Substitutions in a nanobody designed against Pectobacterium NapD

A lone tryptophan, on a strand near the N terminus, was the most distinctive residue of the site on the target, the Pectobacterium chaperone NapD. Valines, alanines, a tyrosine and several acidic residues shared this surface. All structures and outcomes were computed, with nothing measured in a laboratory.

Target sequence: MSTVWHVCSVVVHVKTERMAAVSDVLEKLPNVEVAASDSDTGKMAVVLESDSEDTLLKHIASIRELAGVLAVSLVYHQLDEQSQGEEIP

Starting nanobody sequence: QVQLVESGGGLVQAGGSLRLSCAASGFTGKIIPMRWYRQAPGKEREWVAAISIKKGNTYYADSVKGRFTISRDNAKNTVYLQMNSLKPEDTAVYYCNVLQLIDLYSVRPYWGQGTQVTVSA

Predicted complex (target, then binder):
Amino acid sequence: MSTVWHVCSVVVHVKTERMAAVSDVLEKLPNVEVAASDSDTGKMAVVLESDSEDTLLKHIASIRELAGVLAVSLVYHQLDEQSQGEEIP
Amino acid sequence: QVQLVESGGGLVQAGGSLRLSCAASGFTGKIIPMRWYRQAPGKEREWVAAISIKKGNTYYADSVKGRFTISRDNAKNTVYLQMNSLKPEDTAVYYCNVLQLIDLYSVRPYWGQGTQVTVSA
């Protein structure tokens, strides 16, 4: 049985005056971490992870709905590892 | 020089215990999150456990819940996997994995070289 851990990174673009408030909301979400931010551009790197893809998608949708969020762009998505390991002698 | 070094593997009888370590060094950016995976011969790599860096929340695959415990030492950038009640089906190479955030748009995954765990009946 394969066990899957979903990890993605998004850039959340906010109105600069809303960055602190948005960051506070994101830091309360259990599977979400604000990894970096650029206050000059209003952009934050946000990492999300879960054993449930639906949970990640729901979090991303919720982030898009926060007041002051202009865009959420996917930057990195670690897919399930398919077997690359054919038996190698 | 960026390195992930797993250690603590070995040969153990069923029912025994091992403690794995994964030490991260040489990273200049933020390392988040840290995770353990394993791969048995002829099988796909599977996730085993994860720990969130900021909050310390722990997560486990169903096959190891109640037997394995992930923990971390943030001062050393090290995560541990305490494996108890080991079974022959836990035999695998165990890998740690981190993401490094280089900048807002550059995320790089790193994998260690792995440490072998062998559980004999």

Residues were numbered sequentially along each chain, without an antibody scheme. In the starting model, binder R35, W47, A50 and Y59 surrounded the target tryptophan, W5. Binder CDR3 lay across target V7, A35, A45 and Y76, and two CDR2 lysines reached target E27. Each trial altered the parent sequence, meaning the best binder so far, and only improvements were carried forward.

Trial 1 combined Y59D in CDR2 with V107T in CDR3, and predicted affinity fell. Binder Y59 had rested against target W5 and hydrogen-bonded to N31. Aspartate kept the W5 contact but lost N31 and sat near target D51, suggesting charge repulsion. Binder T107 still touched target Y76 and added a hydrogen bond to S9, though the two effects could not be separated.

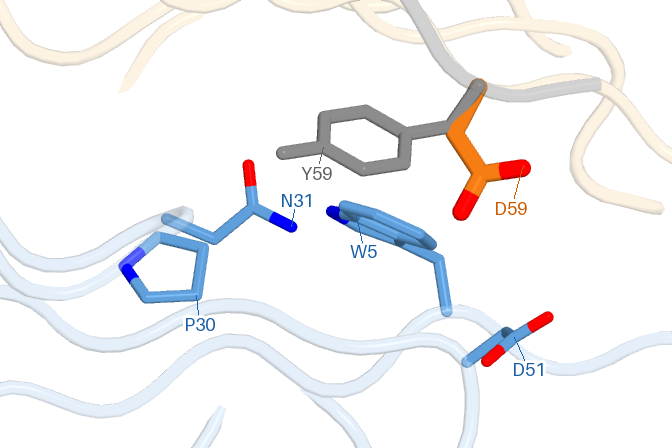
Y59D is shown with target W5, N31 and D51, with the old side chain gray, the new one orange and target residues blue. Each close-up shows one of several predicted models, with close polar atoms joined by dashes; the description keeps to bonds found in a majority of the models.

In trial 2, the CDR2 substitutions I53H and K55H left predicted affinity about the same. Binder H53 settled against target E33, which isoleucine had only grazed. Binder H55 retained the lysine's hydrogen bond to the backbone of target E27 but not to that of L29, so a gain may have offset a loss.

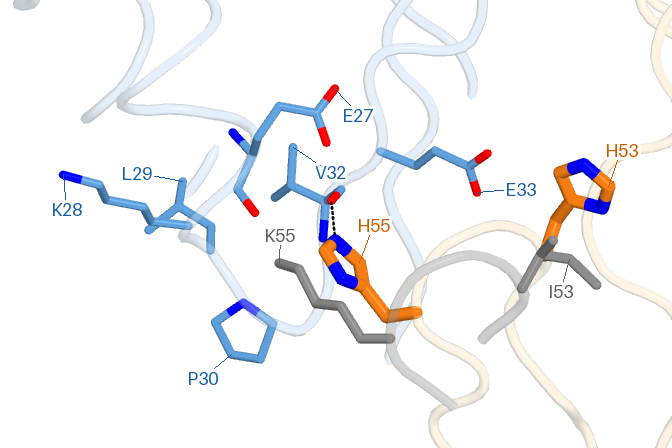
I53H and K55H are shown with target E27, L29 and E33.

Y59L and V107W, in trial 3, were predicted to be harmless but brought no gain. Leucine preserved contact with target W5 while giving up N31. The large tryptophan spread over target S9, A35, V47 and Y76 and hydrogen-bonded to S9. Losses elsewhere may have balanced this added coverage, since binder K55 released the target backbone and binder L99 left target V7.

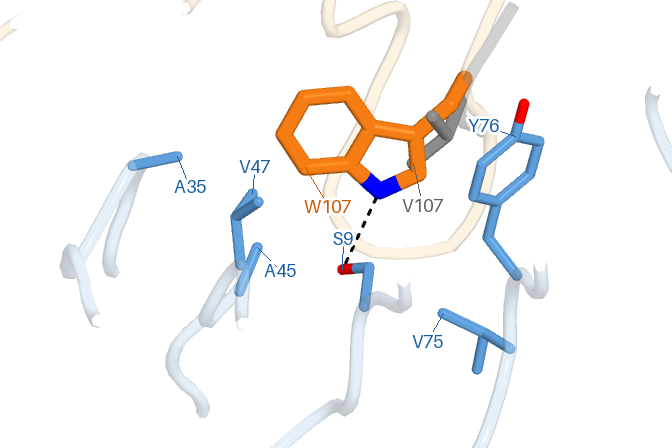
V107W is shown with target S9, A35, V47 and Y76.

Trial 4 introduced A50L in CDR2 and P109R in CDR3, and the modelled interface deteriorated. In the parent sequence, A50 touched target W5 and P109 touched target Y76. The variant could not be placed reliably, so its contacts were unknown. Leucine may have crowded the tryptophan, or the long, charged arginine may have been a poor replacement for a compact proline.

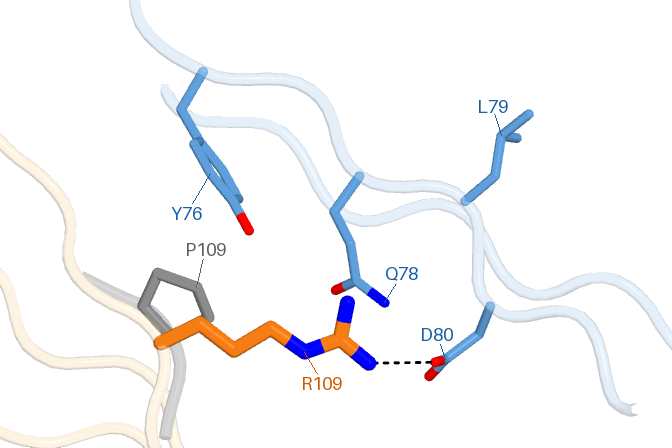
P109R is shown with target Y76, Q78 and D80.

With R35G in CDR1 and L99Q in CDR3, trial 5 gave lower predicted affinity. Binder R35 had contacted target W5 and V7 and formed a salt bridge with E49, while binder L99 had covered target V7 and Y76. No dependable arrangement of the complex emerged. Removing one side chain and making the other polar plausibly left this hydrophobic patch poorly covered.

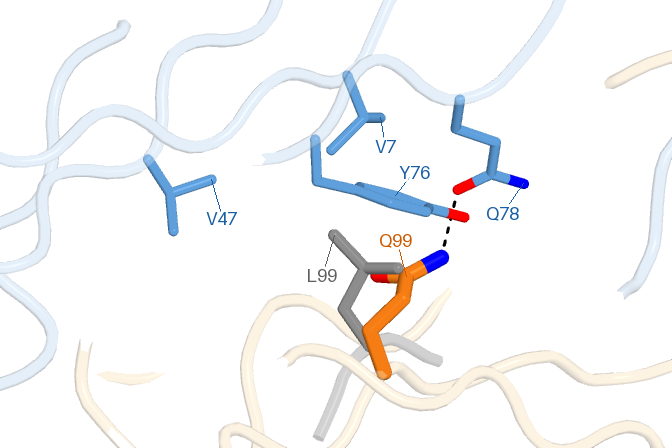
L99Q is shown with target V7, V47, Y76 and Q78.

Trial 7 of the next pair shared no position with trial 6, which combined P33E in CDR1 with L101F in CDR3 and was predicted to be harmful. Binder P33 had lain against target E49, and glutamate put a like charge beside it, a probable cost despite a new hydrogen bond to target W5. Binder R35 also lost its contacts with target W5 and V7. Phenylalanine touched target A35, A36 and A45, as leucine had.

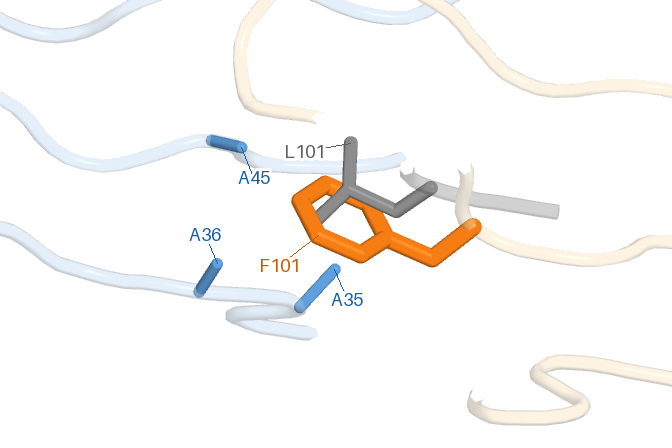
L101F is shown with target A35, A36 and A45.

R35K and the CDR3 substitution Y105D made little difference to predicted affinity in trial 7. Lysine stayed against target W5 and V7 without the salt bridge to E49. Aspartate lost the tyrosine's hydrogen bond to target K43 and scarcely reached V11. Neither the salt bridge nor the tyrosine therefore appeared essential.

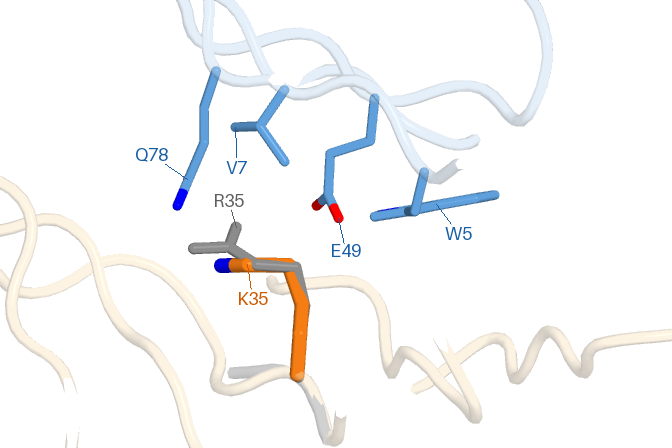
R35K is shown with target W5, V7 and E49.

Trial 8 paired K30I in CDR1 with V107Y, and predicted affinity held steady. Isoleucine only brushed target A35, where lysine had made firmer contact, and tyrosine met target Y76 as valine had. Binder S52 and I53 gained hydrogen bonds to target E33, perhaps compensating for contacts that CDR3 lost with target V7 and A45.

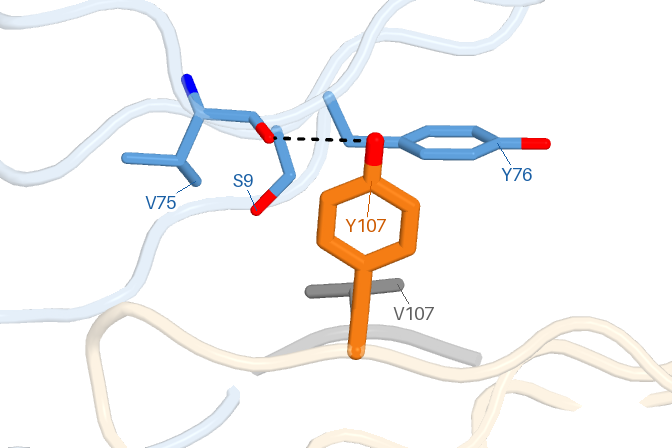
V107Y is shown with target S9, V75 and Y76.

In trial 9, R35L with K55W was predicted to be neutral. Leucine maintained contact with target W5 but gave up V7 and the E49 salt bridge. Tryptophan exchanged the lysine's backbone hydrogen bonds for packing against target K28, L29 and P30. In this combination, neither binder position seemed to need a positive charge.

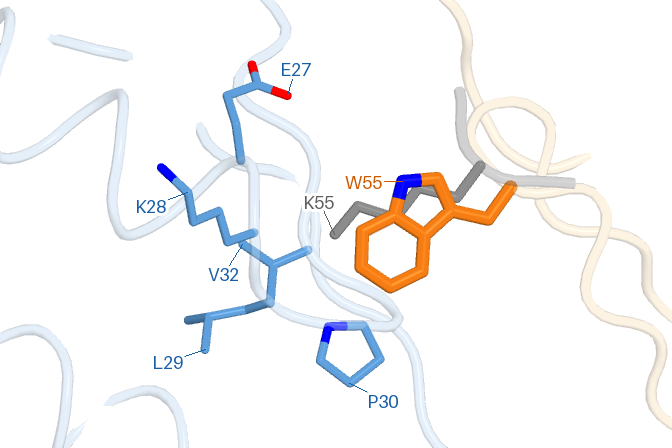
K55W is shown with target E27, K28, L29 and P30.

P33L and Y59M left predicted affinity essentially unchanged in trial 10. Binder position 33 shifted its contact from target E49 to V7, a natural partner for leucine, although binder R35 lost its packing against target W5 and V7. Methionine retained target W5 but not N31. As in trial 3, a hydrophobic side chain at position 59 appeared adequate without the tyrosine's hydrogen bond.

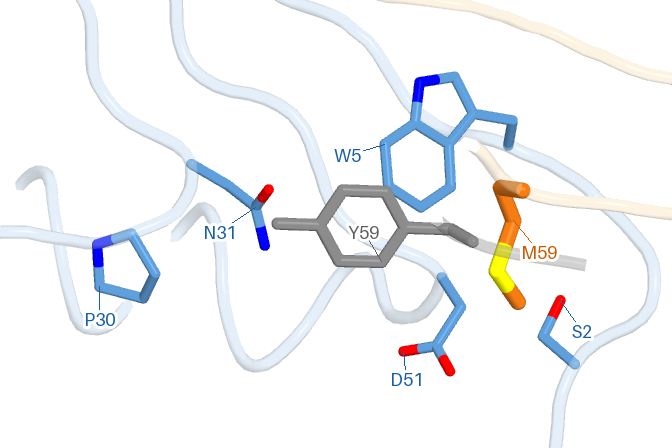
Y59M is shown with target W5, N31 and D51.

Trial 11 made two CDR3 substitutions, N97S and Y105W, and the modelled interface was neither better nor worse. Asparagine had made only marginal contact with target Q78, and serine found no consistent partner. Tryptophan covered target V11, S73 and V75 but lacked the hydrogen bond to K43. Together with trial 7, this suggested that binder position 105 accepted very different side chains.

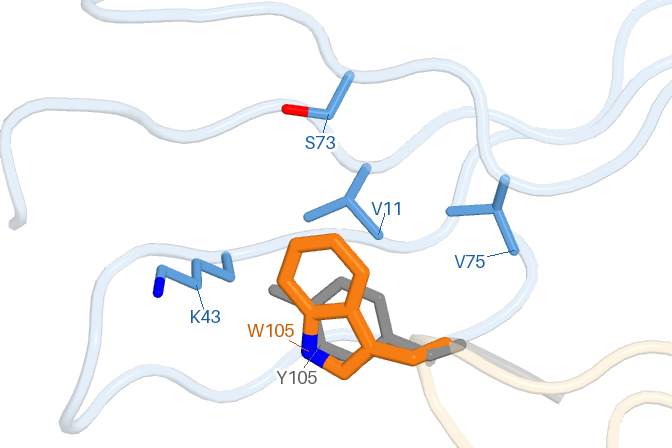
Y105W is shown with target V11, K43, S73 and V75.

In trial 12, R35L was combined with L99H, and predicted affinity rose. Histidine preserved the old contacts with target V7 and Y76 and added hydrogen bonds to Y76 and Q78, which a leucine side chain cannot make. Binder L35 rested on target W5, binder P33 gained contact with target V7 and V47, and framework Y37 hydrogen-bonded to the target W5 backbone. A ring able both to pack and to hydrogen-bond plausibly suited this partly polar patch. R35L had brought no gain in trial 9, but neither substitution was tested alone. Both entered the parent sequence.

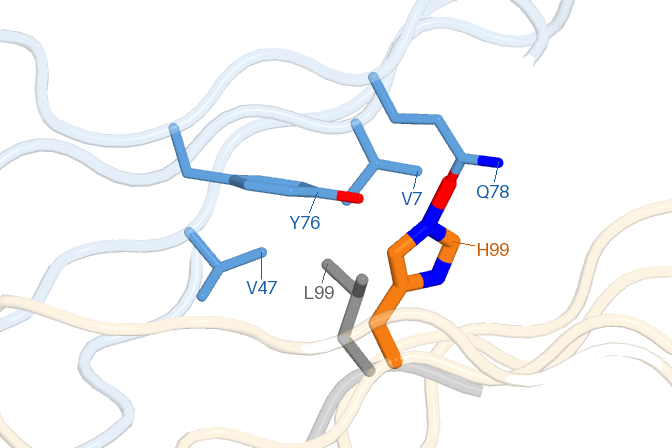
L99H is shown with target V7, Y76 and Q78.

The CDR1 substitutions I32V and L35Q lowered predicted affinity in trial 13. Valine touched target V47 as isoleucine had. Glutamine stayed against target W5 and hydrogen-bonded to it and to Q78, but binder Y37 lost its bond to the W5 backbone and binder W47 lost contact with target V4. The new bonds may not have repaid these losses and the cost of burying an amide.

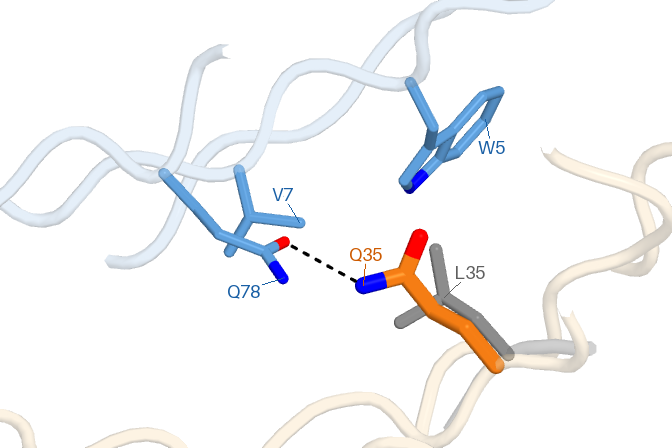
L35Q is shown with target W5, V7 and Q78.

Trial 14 introduced P33I and L101Q, and the modelled interface improved. Isoleucine kept contact with target V7 and E49 but not V47, and glutamine kept target A35 but not A45, so the local contacts did not explain the gain. Changes elsewhere may have contributed: binder W47 met target T3, binder L104 reached target S37, and binder K55 formed a salt bridge with target E27. Both substitutions were carried forward.

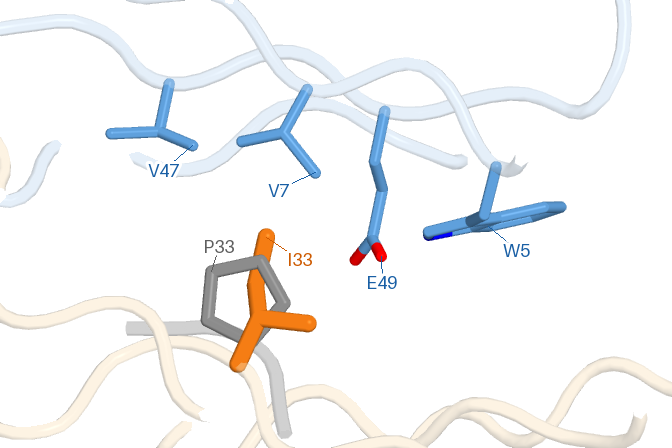
P33I is shown with target V7, V47 and E49.

With Y59D and the CDR3 substitution R108Y, predicted affinity fell sharply in trial 15. Aspartate again kept target W5 and lost N31, this time lying near target E49, and binder W47 lost packing against target T3 and D51. Position 108 had no stable target contact before or after. As in trial 1, repulsion from the acidic surface was a likely explanation, although an indirect effect of R108Y remained possible.

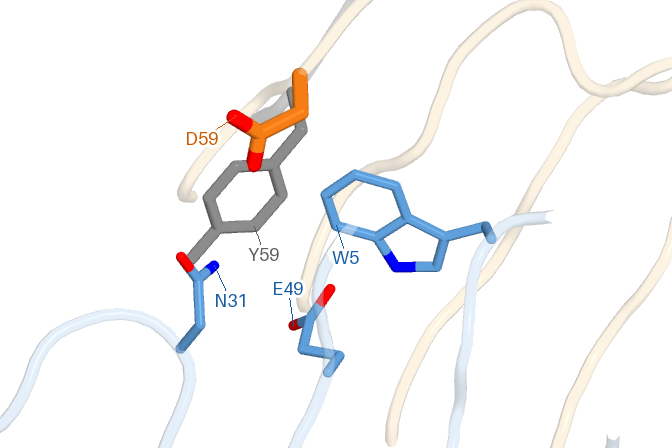
Y59D is shown with target W5, N31 and E49.

Trial 16 tested K54R in CDR2 with P109T, and predicted affinity stayed level. Arginine kept the salt bridge to target E27 and added one to E33, while binder K55 lost its own bridge to E27. Threonine only skimmed target Y76 and Q78, against which proline had packed. These changes may have cancelled out, and the parent sequence was retained.

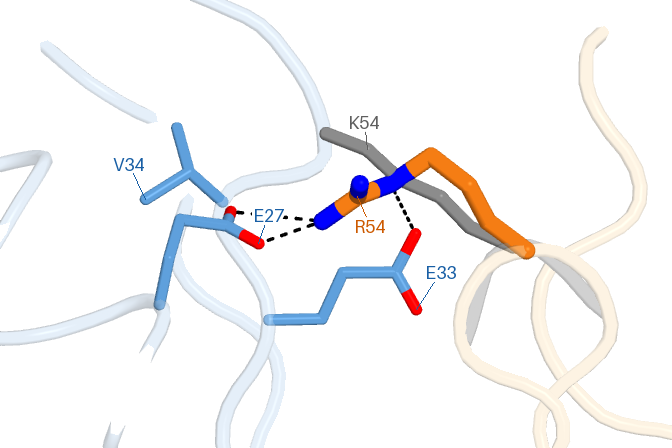
K54R is shown with target E27, E33 and V34.

V107P and P109T, in trial 17, were predicted to be helpful and were kept. Proline extended the valine's contact with target Y76 to S9 and V75. Threonine now hydrogen-bonded to target Y76, while binder H99 lost its bond to that residue. Binder I32 also gained contact with target E33 and A35, and binder N57 bonded to the target P30 backbone. Proline may have shaped CDR3 so as to position the threonine, which had made no such bond in trial 16, but V107P was not tested alone.

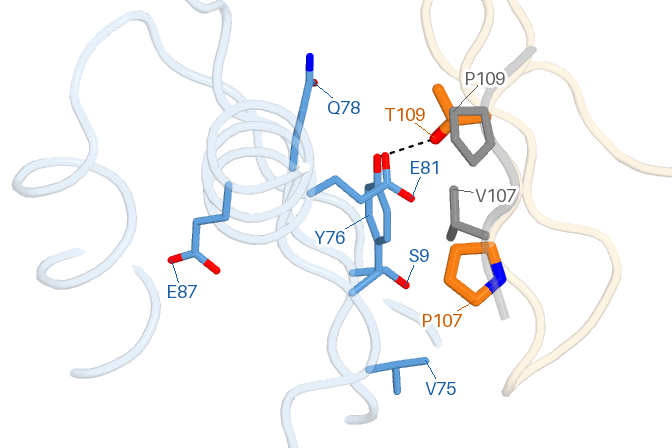
V107P and P109T are shown with target S9, V75, Y76 and Q78.

The design from trial 17 was the best overall, carrying P33I, R35L, L99H, L101Q, V107P and P109T. Its interface was modelled with confidence, and its predicted affinity was much higher than that of the starting nanobody.

Final sequence: QVQLVESGGGLVQAGGSLRLSCAASGFTGKIIIMLWYRQAPGKEREWVAAISIKKGNTYYADSVKGRFTISRDNAKNTVYLQMNSLKPEDTAVYYCNVHQQIDLYSPRTYWGQGTQVTVSA

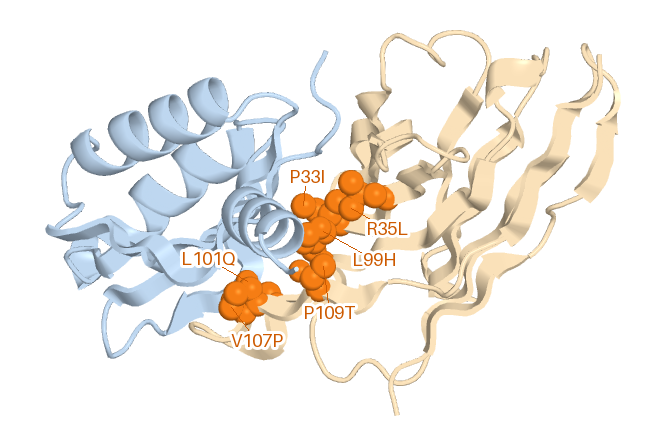
The final complex is shown with the target pale blue, the binder pale orange and side chains that differ from the start as orange spheres.

Overall, the predictions favored a hydrophobic enclosure for target W5, formed by binder L35, W47, A50 and Y59, with Y37 and W47 hydrogen-bonding to the nearby target backbone. Leucine or methionine also appeared acceptable at position 59. Aliphatic side chains at binder positions 32, 33 and 104 covered the target's valines and alanines. Around target S9, Y76 and Q78, the favored CDR3 combined compact packing by P107 with hydrogen bonding by H99, Q101 and T109. Binder positions 54, 55 and 105 tolerated the replacements tried without benefit.

The predictions disfavored designs with acidic side chains at binder positions 33 or 59, near target E49 and D51, as well as those with glycine or glutamine at position 35 or the A50L and P109R pair. Because substitutions always came in pairs, preferences at single positions remained inferences. Larger aromatic side chains brought no predicted gain in the pairs tested, and the favored surface was instead nonpolar around target W5 and able to hydrogen-bond around target Y76 and Q78.